# Side-chain swaps in a nanobody against YedF

An isoleucine on a strand of the target, the sulfurtransferase-like selenium metabolism protein YedF from the Terrabacteria group, meets the starting nanobody through both backbone hydrogen bonding and packing. The site also includes several glutamates and the target's N-terminus.

Target sequence: MKHTQGERNLKMSGKVVCIATDKMGHGNDELGSKLMKAFVYALTEAEELPSHVLLYNGGAYLSQEGAETVEDLKKLEEKGVEILTCGTCTEFFNISETVAVGAITNMYEIVEICTEADSVIRP

Starting nanobody (VHH, 119 residues): QWQLVESGGGLVQAGGSLRLSCTASGFKARVYDVGWYRQTAGNEREWVAFIRGSGYTGYADSVKGRFTISRDNAKNTVYLQMNSLKPEDTAVYYCATKRYLEYGNEEYWGQGTPVTVSS

Folding the sequences together gives this model.
Amino acid sequence: MKHTQGERNLKMSGKVVCIATDKMGHGNDELGSKLMKAFVYALTEAEELPSHVLLYNGGAYLSQEGAETVEDLKKLEEKGVEILTCGTCTEFFNISETVAVGAITNMYEIVEICTEADSVIRP
Amino acid sequence: QWQLVESGGGLVQAGGSLRLSCTASGFKARVYDVGWYRQTAGNEREWVAFIRGSGYTGYADSVKGRFTISRDNAKNTVYLQMNSLKPEDTAVYYCATKRYLEYGNEEYWGQGTPVTVSS
Repeated sequence: MKHTQGERNLKMSGKVVCIATDKMGHGNDELGSKLMKAFVYALTEAEELPSHVLLYNGGAYLSQEGAETVEDLKKLEEKGVEILTCGTCTEFFNISETVAVGAITNMYEIVEICTEADSVIRP
Repeated sequence: QWQLVESGGGLVQAGGSLRLSCTASGFKARVYDVGWYRQTAGNEREWVAFIRGSGYTGYADSVKGRFTISRDNAKNTVYLQMNSLKPEDTAVYYCATKRYLEYGNEEYWGQGTPVTVSS
């Protein structure tokens, strides 16, 4: 199955956001969780939106039913940002059936997106 | 147990329309990419259209403006509306998806639904 990016190039920046964890930064986990929620909210307010938000490992939980980040991720999706969650991760955690926003992807697509990006942001 | 079943193919005169259906079982079509492909005898399968879990769609140049892909999440079904059909659209049409696993992926294909466009 082929993925084509031609239809999205006119609207999107070359920035990609990669979120590998549900806790932003190292240190206090409660604060880290609050910071990640704030980061995703602030991203919805950005003047220039990323083309993609890629969620993997602990970051896969951000797109789950009930996660505090789901509403803001849906706002990003409505604005044309592609929200993609790693399928290897959702299978490992047994959470594939409760993805509430975006689609499930694989590591080949994640690598392609990252290598074609102008910049990659990792909060 | 992932399955895809196509239906809606048939014989139609040039200029006519058909709607193909691809019904999924064992997974939610909403979160996985689903594509339509077609194949004529002696040739490789040709990509026609896709719909992503997010709802984003794409089309091959040969069908843009004539074909529309859509889905009904309640019925777990992806549709291909084919308008302004031409004899060169004659093919067996397949829907397909990929399951992304820890160690690679698995492709799932329907059995195909034949479409014949007479001149």

Residues are numbered sequentially along each chain, not by an antibody scheme. Every structure and binding outcome here is computed, and none is measured. Each candidate is made from, and compared with, the best design so far, called the template.

## D33A

D33A is expected to weaken binding, and the template is unchanged. Asp33 in CDR1 only grazes target Met1, yet the alanine candidate cannot be placed with confidence. So faint a contact does not explain the loss.

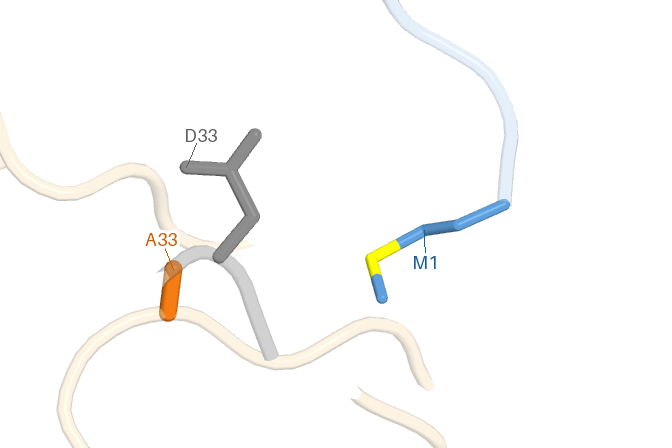
D33A laid onto the template's pose near target Met1, with the old side chain gray, the new one orange and target residues blue. These views use one predicted model apiece and draw its polar contacts as dashes; a bond that most other predictions lack is treated as absent in the text.

## K28E

By the model's reckoning, the K28E candidate is a weaker binder than the template. Lys28 in CDR1 hydrogen-bonds to the backbone of target Glu97. Glutamate cannot donate that bond and may be repelled by the acidic target residue, though no reliable pose confirms this. Lysine stays.

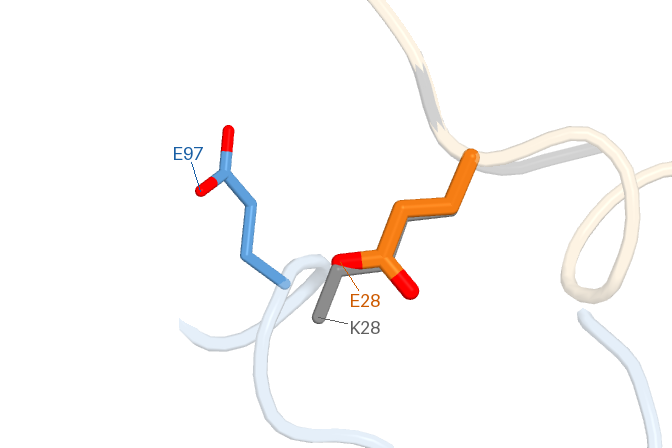
K28E laid onto the template's pose beside target Glu97.

## R52K

With R52K installed, the nanobody is predicted to be a superior binder, and it becomes the template. Arg52 in CDR2 forms salt bridges with target Glu82 and Glu109, whereas lysine keeps only the bridge to Glu109. Elsewhere, binder Ser54 now rests against target Glu82, and binder Lys28 pairs with target Glu65. The gain may come from these accompanying adjustments.

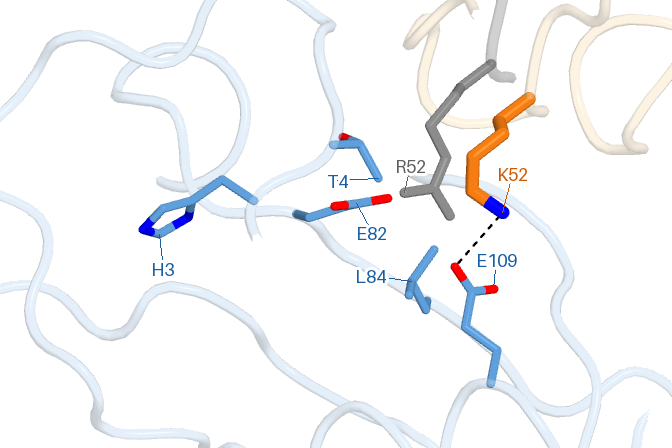
R52K with target Glu82, Leu84 and Glu109.

## V31R

The predicted effect of V31R on binding is neutral, so valine stays. Val31 in CDR1 lies against target Ile104, and their backbones share a hydrogen bond. Arginine preserves both interactions, packs against target Val99 and Val101, and bonds to the backbone of Val99 and Gly102. Binder Arg30 gains a salt bridge to target Glu77 while binder Lys28 loses its bridge to Glu65, so gains and losses may cancel.

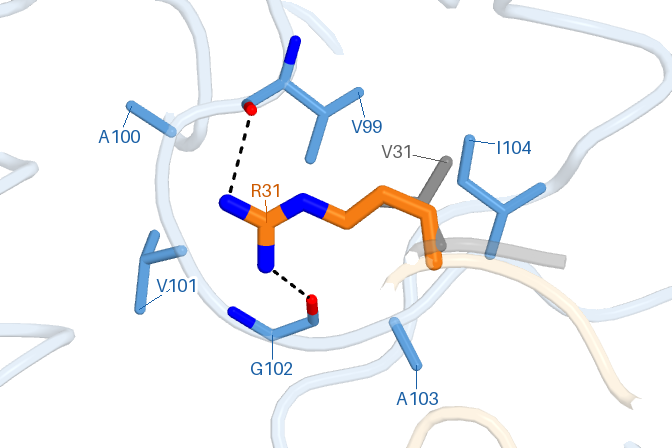
V31R beside the target segment from Val99 to Ile104.

## K28P + G53S + S54P

In the model, K28P + G53S + S54P seems to bind less strongly than the template and is set aside. Before the swaps, binder Lys28 engages target Glu65 and Glu97, while in CDR2 Gly53 brushes target Ala103 and Ser54 hydrogen-bonds to target Glu82. The candidate has no dependable pose. Prolines remove those polar side chains and may distort both loops, but no single swap can be blamed.

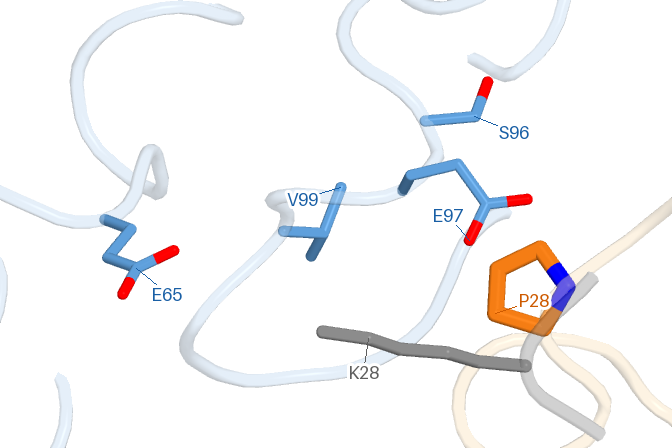
K28P with target Glu65, Ser96, Glu97 and Val99.

## S54R

After S54R, the nanobody is predicted to bind more loosely, so serine stays. Arginine replaces the serine's hydrogen bond to target Glu82 with a salt bridge, while binder Tyr56 loses its contact with target Arg8. The new charge pair may not repay the cost of accommodating a long, flexible side chain in CDR2.

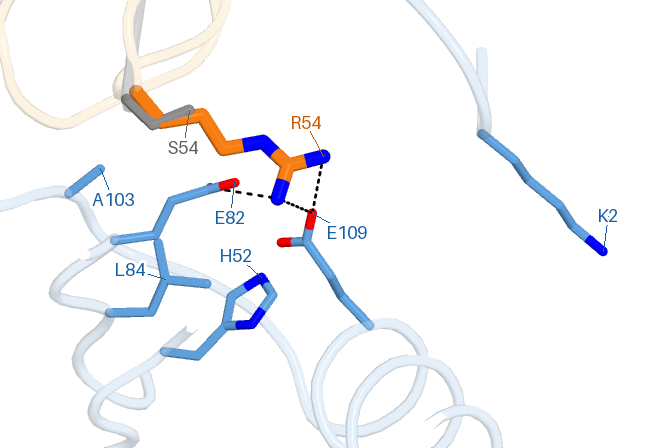
S54R with target Glu82, Leu84, Ala103 and Glu109.

## Y32W

Y32W is expected to weaken binding greatly and is dropped. Tyr32 in CDR1 sits against target Ile104, and with tryptophan the model finds no convincing pose. The larger ring plausibly does not fit beside the target strand.

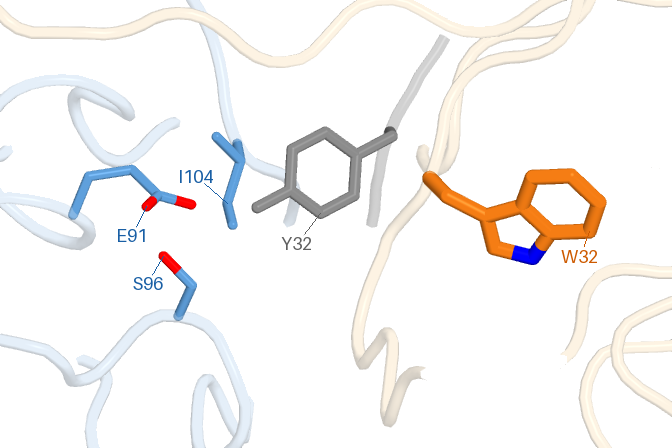
Y32W laid onto the template's pose near target Glu91, Ser96 and Ile104.

## S54G

By the model's reckoning, the S54G candidate is about as good a binder as the template, which is retained. Glycine gives up the hydrogen bond to target Glu82 and only skims target Glu77 and Ala103. Binder Arg30 also loses its bond to the backbone of target Gly102, and binder Arg99 its packing against target Glu91. Together with S54R, this suggests that small size matters more at position 54 than the hydroxyl does.

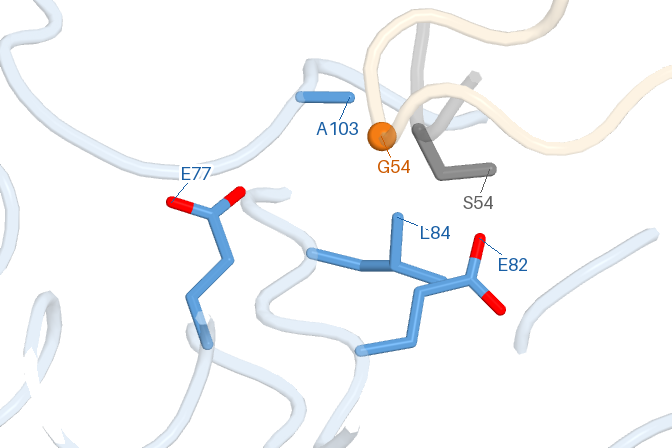
S54G with target Glu77, Glu82 and Ala103.

## R99S

With R99S installed, the nanobody is predicted to be a far inferior binder, so arginine stays. Arg99 in CDR3 lies along Glu91 on a target helix and forms a salt bridge with it. Serine offers neither the reach nor the charge, and the candidate's placement is uncertain. The pair probably anchors CDR3.

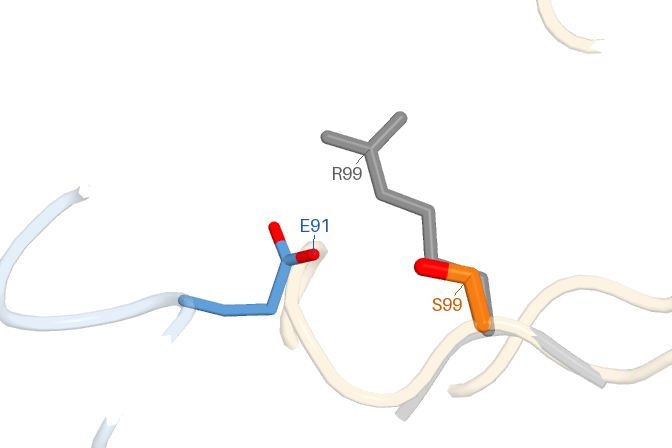
R99S laid onto the template's pose beside target Glu91.

## K98V

The computed effect of K98V on binding is positive, and the swap joins R52K in the template. By this stage Lys98 in CDR3 has no stable partner on the target, whereas valine nestles against target Met1. Binder Tyr100 gains a hydrogen bond to target Asn106, although binder Tyr56 parts from target Arg8. A compact nonpolar side chain probably suits the methionine better than a charged one.

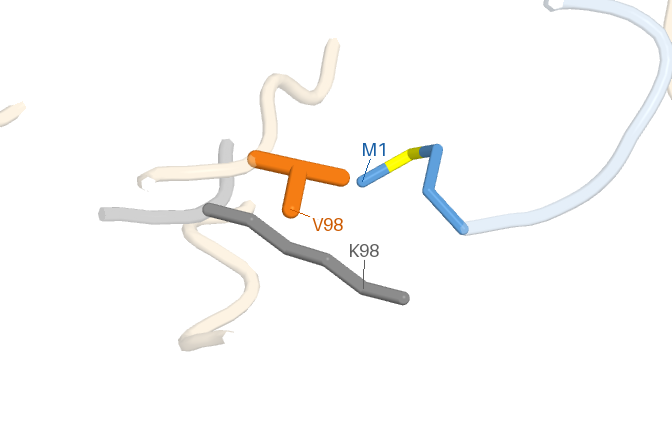
K98V beside target Met1.

## K52L

In the model, the K52L candidate seems to bind far less strongly than the template and is discarded. Leucine cannot form the salt bridge from binder Lys52 to target Glu109, and no trustworthy pose emerges. Since arginine and lysine both make that bridge, positive charge appears to be what this position needs.

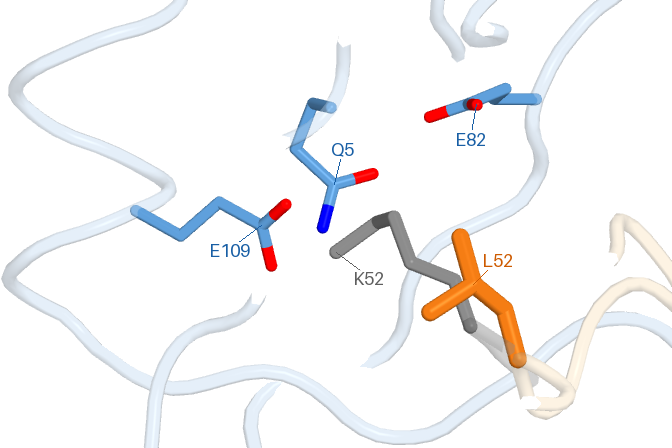
K52L with target Gln5, Glu82 and Glu109.

## V31F + V98K + L101Y

After V31F + V98K + L101Y, binding is predicted to be much looser, and the template stands. Binder Phe31 keeps the backbone bond to target Ile104 and spreads over the target loop from Val99 to Gly102. In CDR3, Lys98 forfeits the contact with target Met1, and Tyr101 hardly reaches target Glu91, where leucine packed. The pose shifts, and binder Arg30 trades its bond to target Val99 for a bridge to Glu77. Undoing K98V probably contributes, but the share of each swap is unknown.

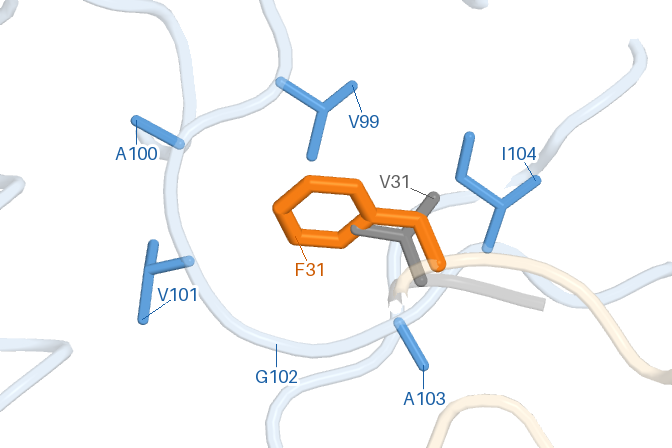
V31F beside target residues Val99 to Ile104.

## Y56S

Y56S is expected to leave binding about as it is and is not adopted. Tyr56 in CDR2 leans on target Glu82 in this template, while serine makes no lasting contact and the pose shifts. The ring therefore appears dispensable.

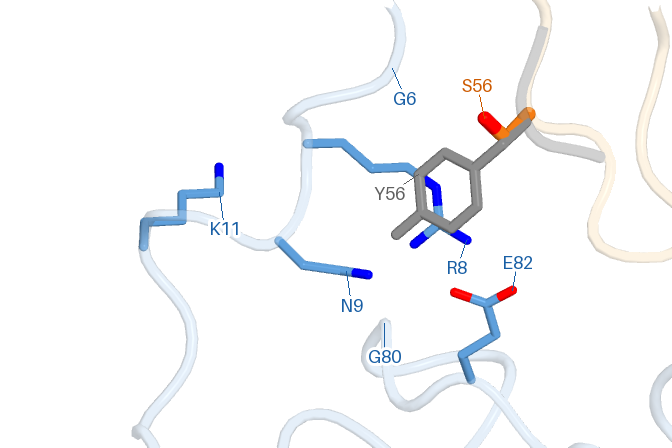
Y56S with target Arg8, Gly80 and Glu82.

## R30L + Y32F + V98Y

By the model's reckoning, R30L + Y32F + V98Y gives a far weaker binder, and the template is kept. Binder Arg30 hydrogen-bonds to the backbone of target Val99 and Gly102, which a leucine side chain cannot do. The other swaps remove the hydroxyl from the ring beside target Ile104 and add bulk beside target Met1. Any of these could matter, and the candidate has no reliable pose to inspect.

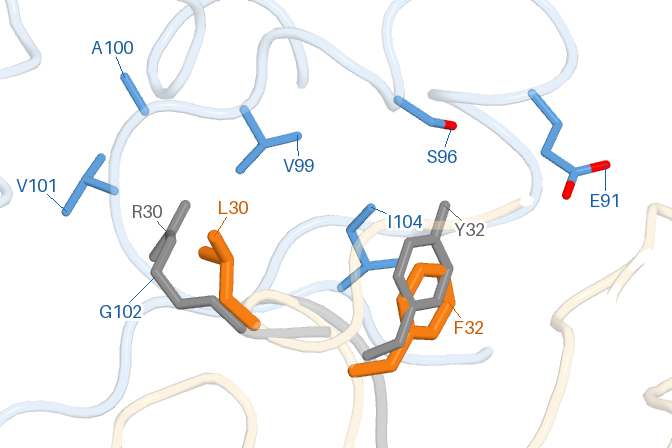
R30L and Y32F with target Val99, Gly102 and Ile104.

## A96S

With A96S installed, the nanobody is predicted to be an equivalent binder, so alanine stays. Ala96 at the base of CDR3 touches target Met1, and the more polar serine does not hold that contact. It seems to contribute little.

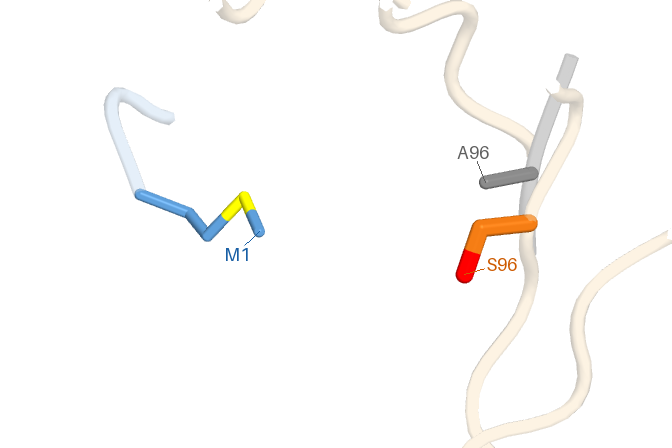
A96S beside target Met1.

## F50H

The modelled effect of F50H on binding is neutral, and the template is unchanged. Phe50 in CDR2 rests on target Thr4, whereas histidine finds no consistent partner. This packing against the N-terminal segment appears to be of minor value.

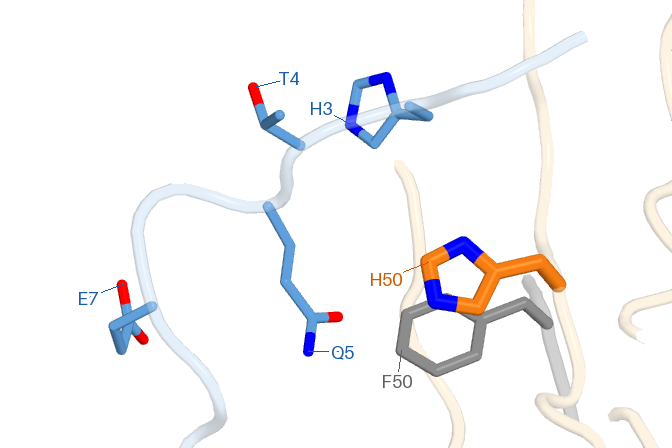
F50H with target His3, Thr4, Gln5 and Glu7.

## V31R + Y56R + E102I

In the model, V31R + Y56R + E102I seems to bind more strongly than the template and replaces it. Binder Arg31 again bonds to the backbone of target Val99 and Gly102 while holding Ile104. Binder Arg56 exchanges the tyrosine's packing against target Glu82 for a salt bridge to Glu109. In CDR3, Ile102 lies against target Thr88, whereas the glutamate touched target Phe92.

There are apparent costs. Binder Asp33 now sits near the like charge of target Glu109, binder Lys28 loses its bridge to target Glu65, and binder Arg30 gives up the backbone bonds that Arg31 now makes. V31R alone is neutral in an earlier template, so the gain may depend on the other swaps or on the combination.

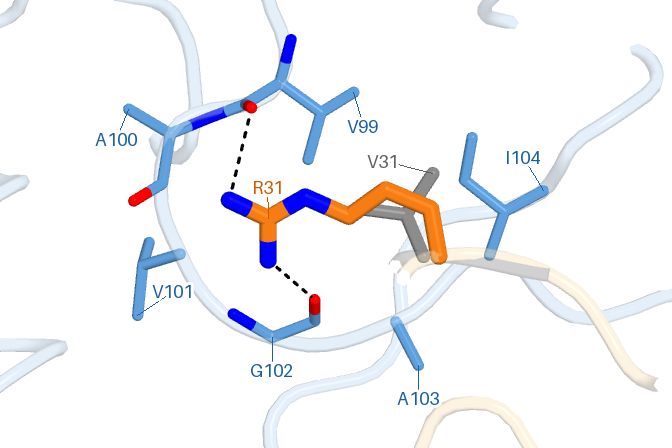
V31R with target Val99, Ala100, Val101, Gly102 and Ile104.

## R31M + F50T + K52N

After R31M + F50T + K52N, the nanobody is predicted to bind much more loosely, and the swaps are dropped. Binder Met31 retains the interactions with target Ile104 but loses the hydrogen bonds to the preceding loop. Binder Thr50 lacks the phenylalanine's packing along target His3 to Gln5, and binder Asn52 scarcely reaches target Glu109. Given K52L, the lost salt bridge is a likely contributor, though it is not isolated here.

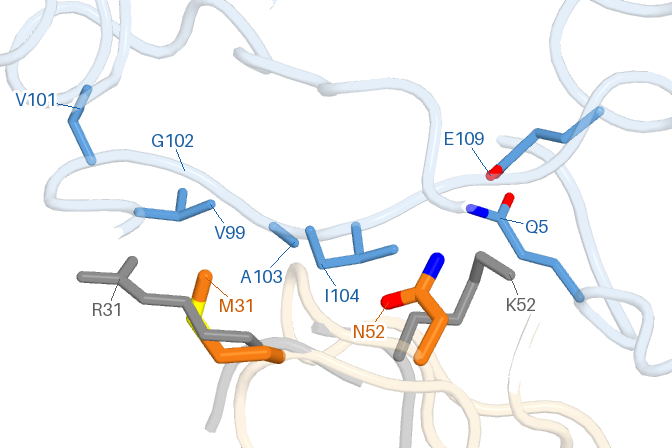
R31M and K52N with target Val99, Gly102, Ile104 and Glu109.

## The resulting design and the target's preferences

The best design carries V31R + R52K + Y56R + K98V + E102I. It is predicted to bind far better than the starting nanobody, and its interface is modelled with moderate confidence.

Final sequence: QWQLVESGGGLVQAGGSLRLSCTASGFKARRYDVGWYRQTAGNEREWVAFIKGSGRTGYADSVKGRFTISRDNAKNTVYLQMNSLKPEDTAVYYCATVRYLIYGNEEYWGQGTPVTVSS

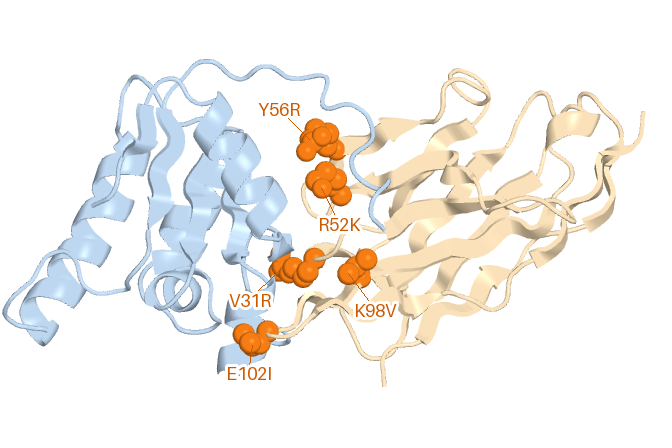
The final complex, with the target pale blue, the binder pale orange and side chains that differ from the start as orange spheres.

The predictions favor positive binder side chains facing particular target glutamates: Lys52 at Glu109 and Arg99 at Glu91. Along the target strand, they favor binder Tyr32 against Ile104, with binder position 31 pairing through its backbone. Beside target Met1, they favor a compact nonpolar residue such as valine at binder position 98. Binder Arg31, Arg56 and Ile102 are supported as a set.

Binder positions 50, 54, 56 and 96 tolerate histidine, glycine, serine and serine, respectively. The predictions argue against removing the charge at 52 or 99, reversing it at 28, enlarging the ring at 32, placing alanine at 33 or placing arginine at 54. As that last swap shows, a new salt bridge does not by itself ensure tighter predicted binding.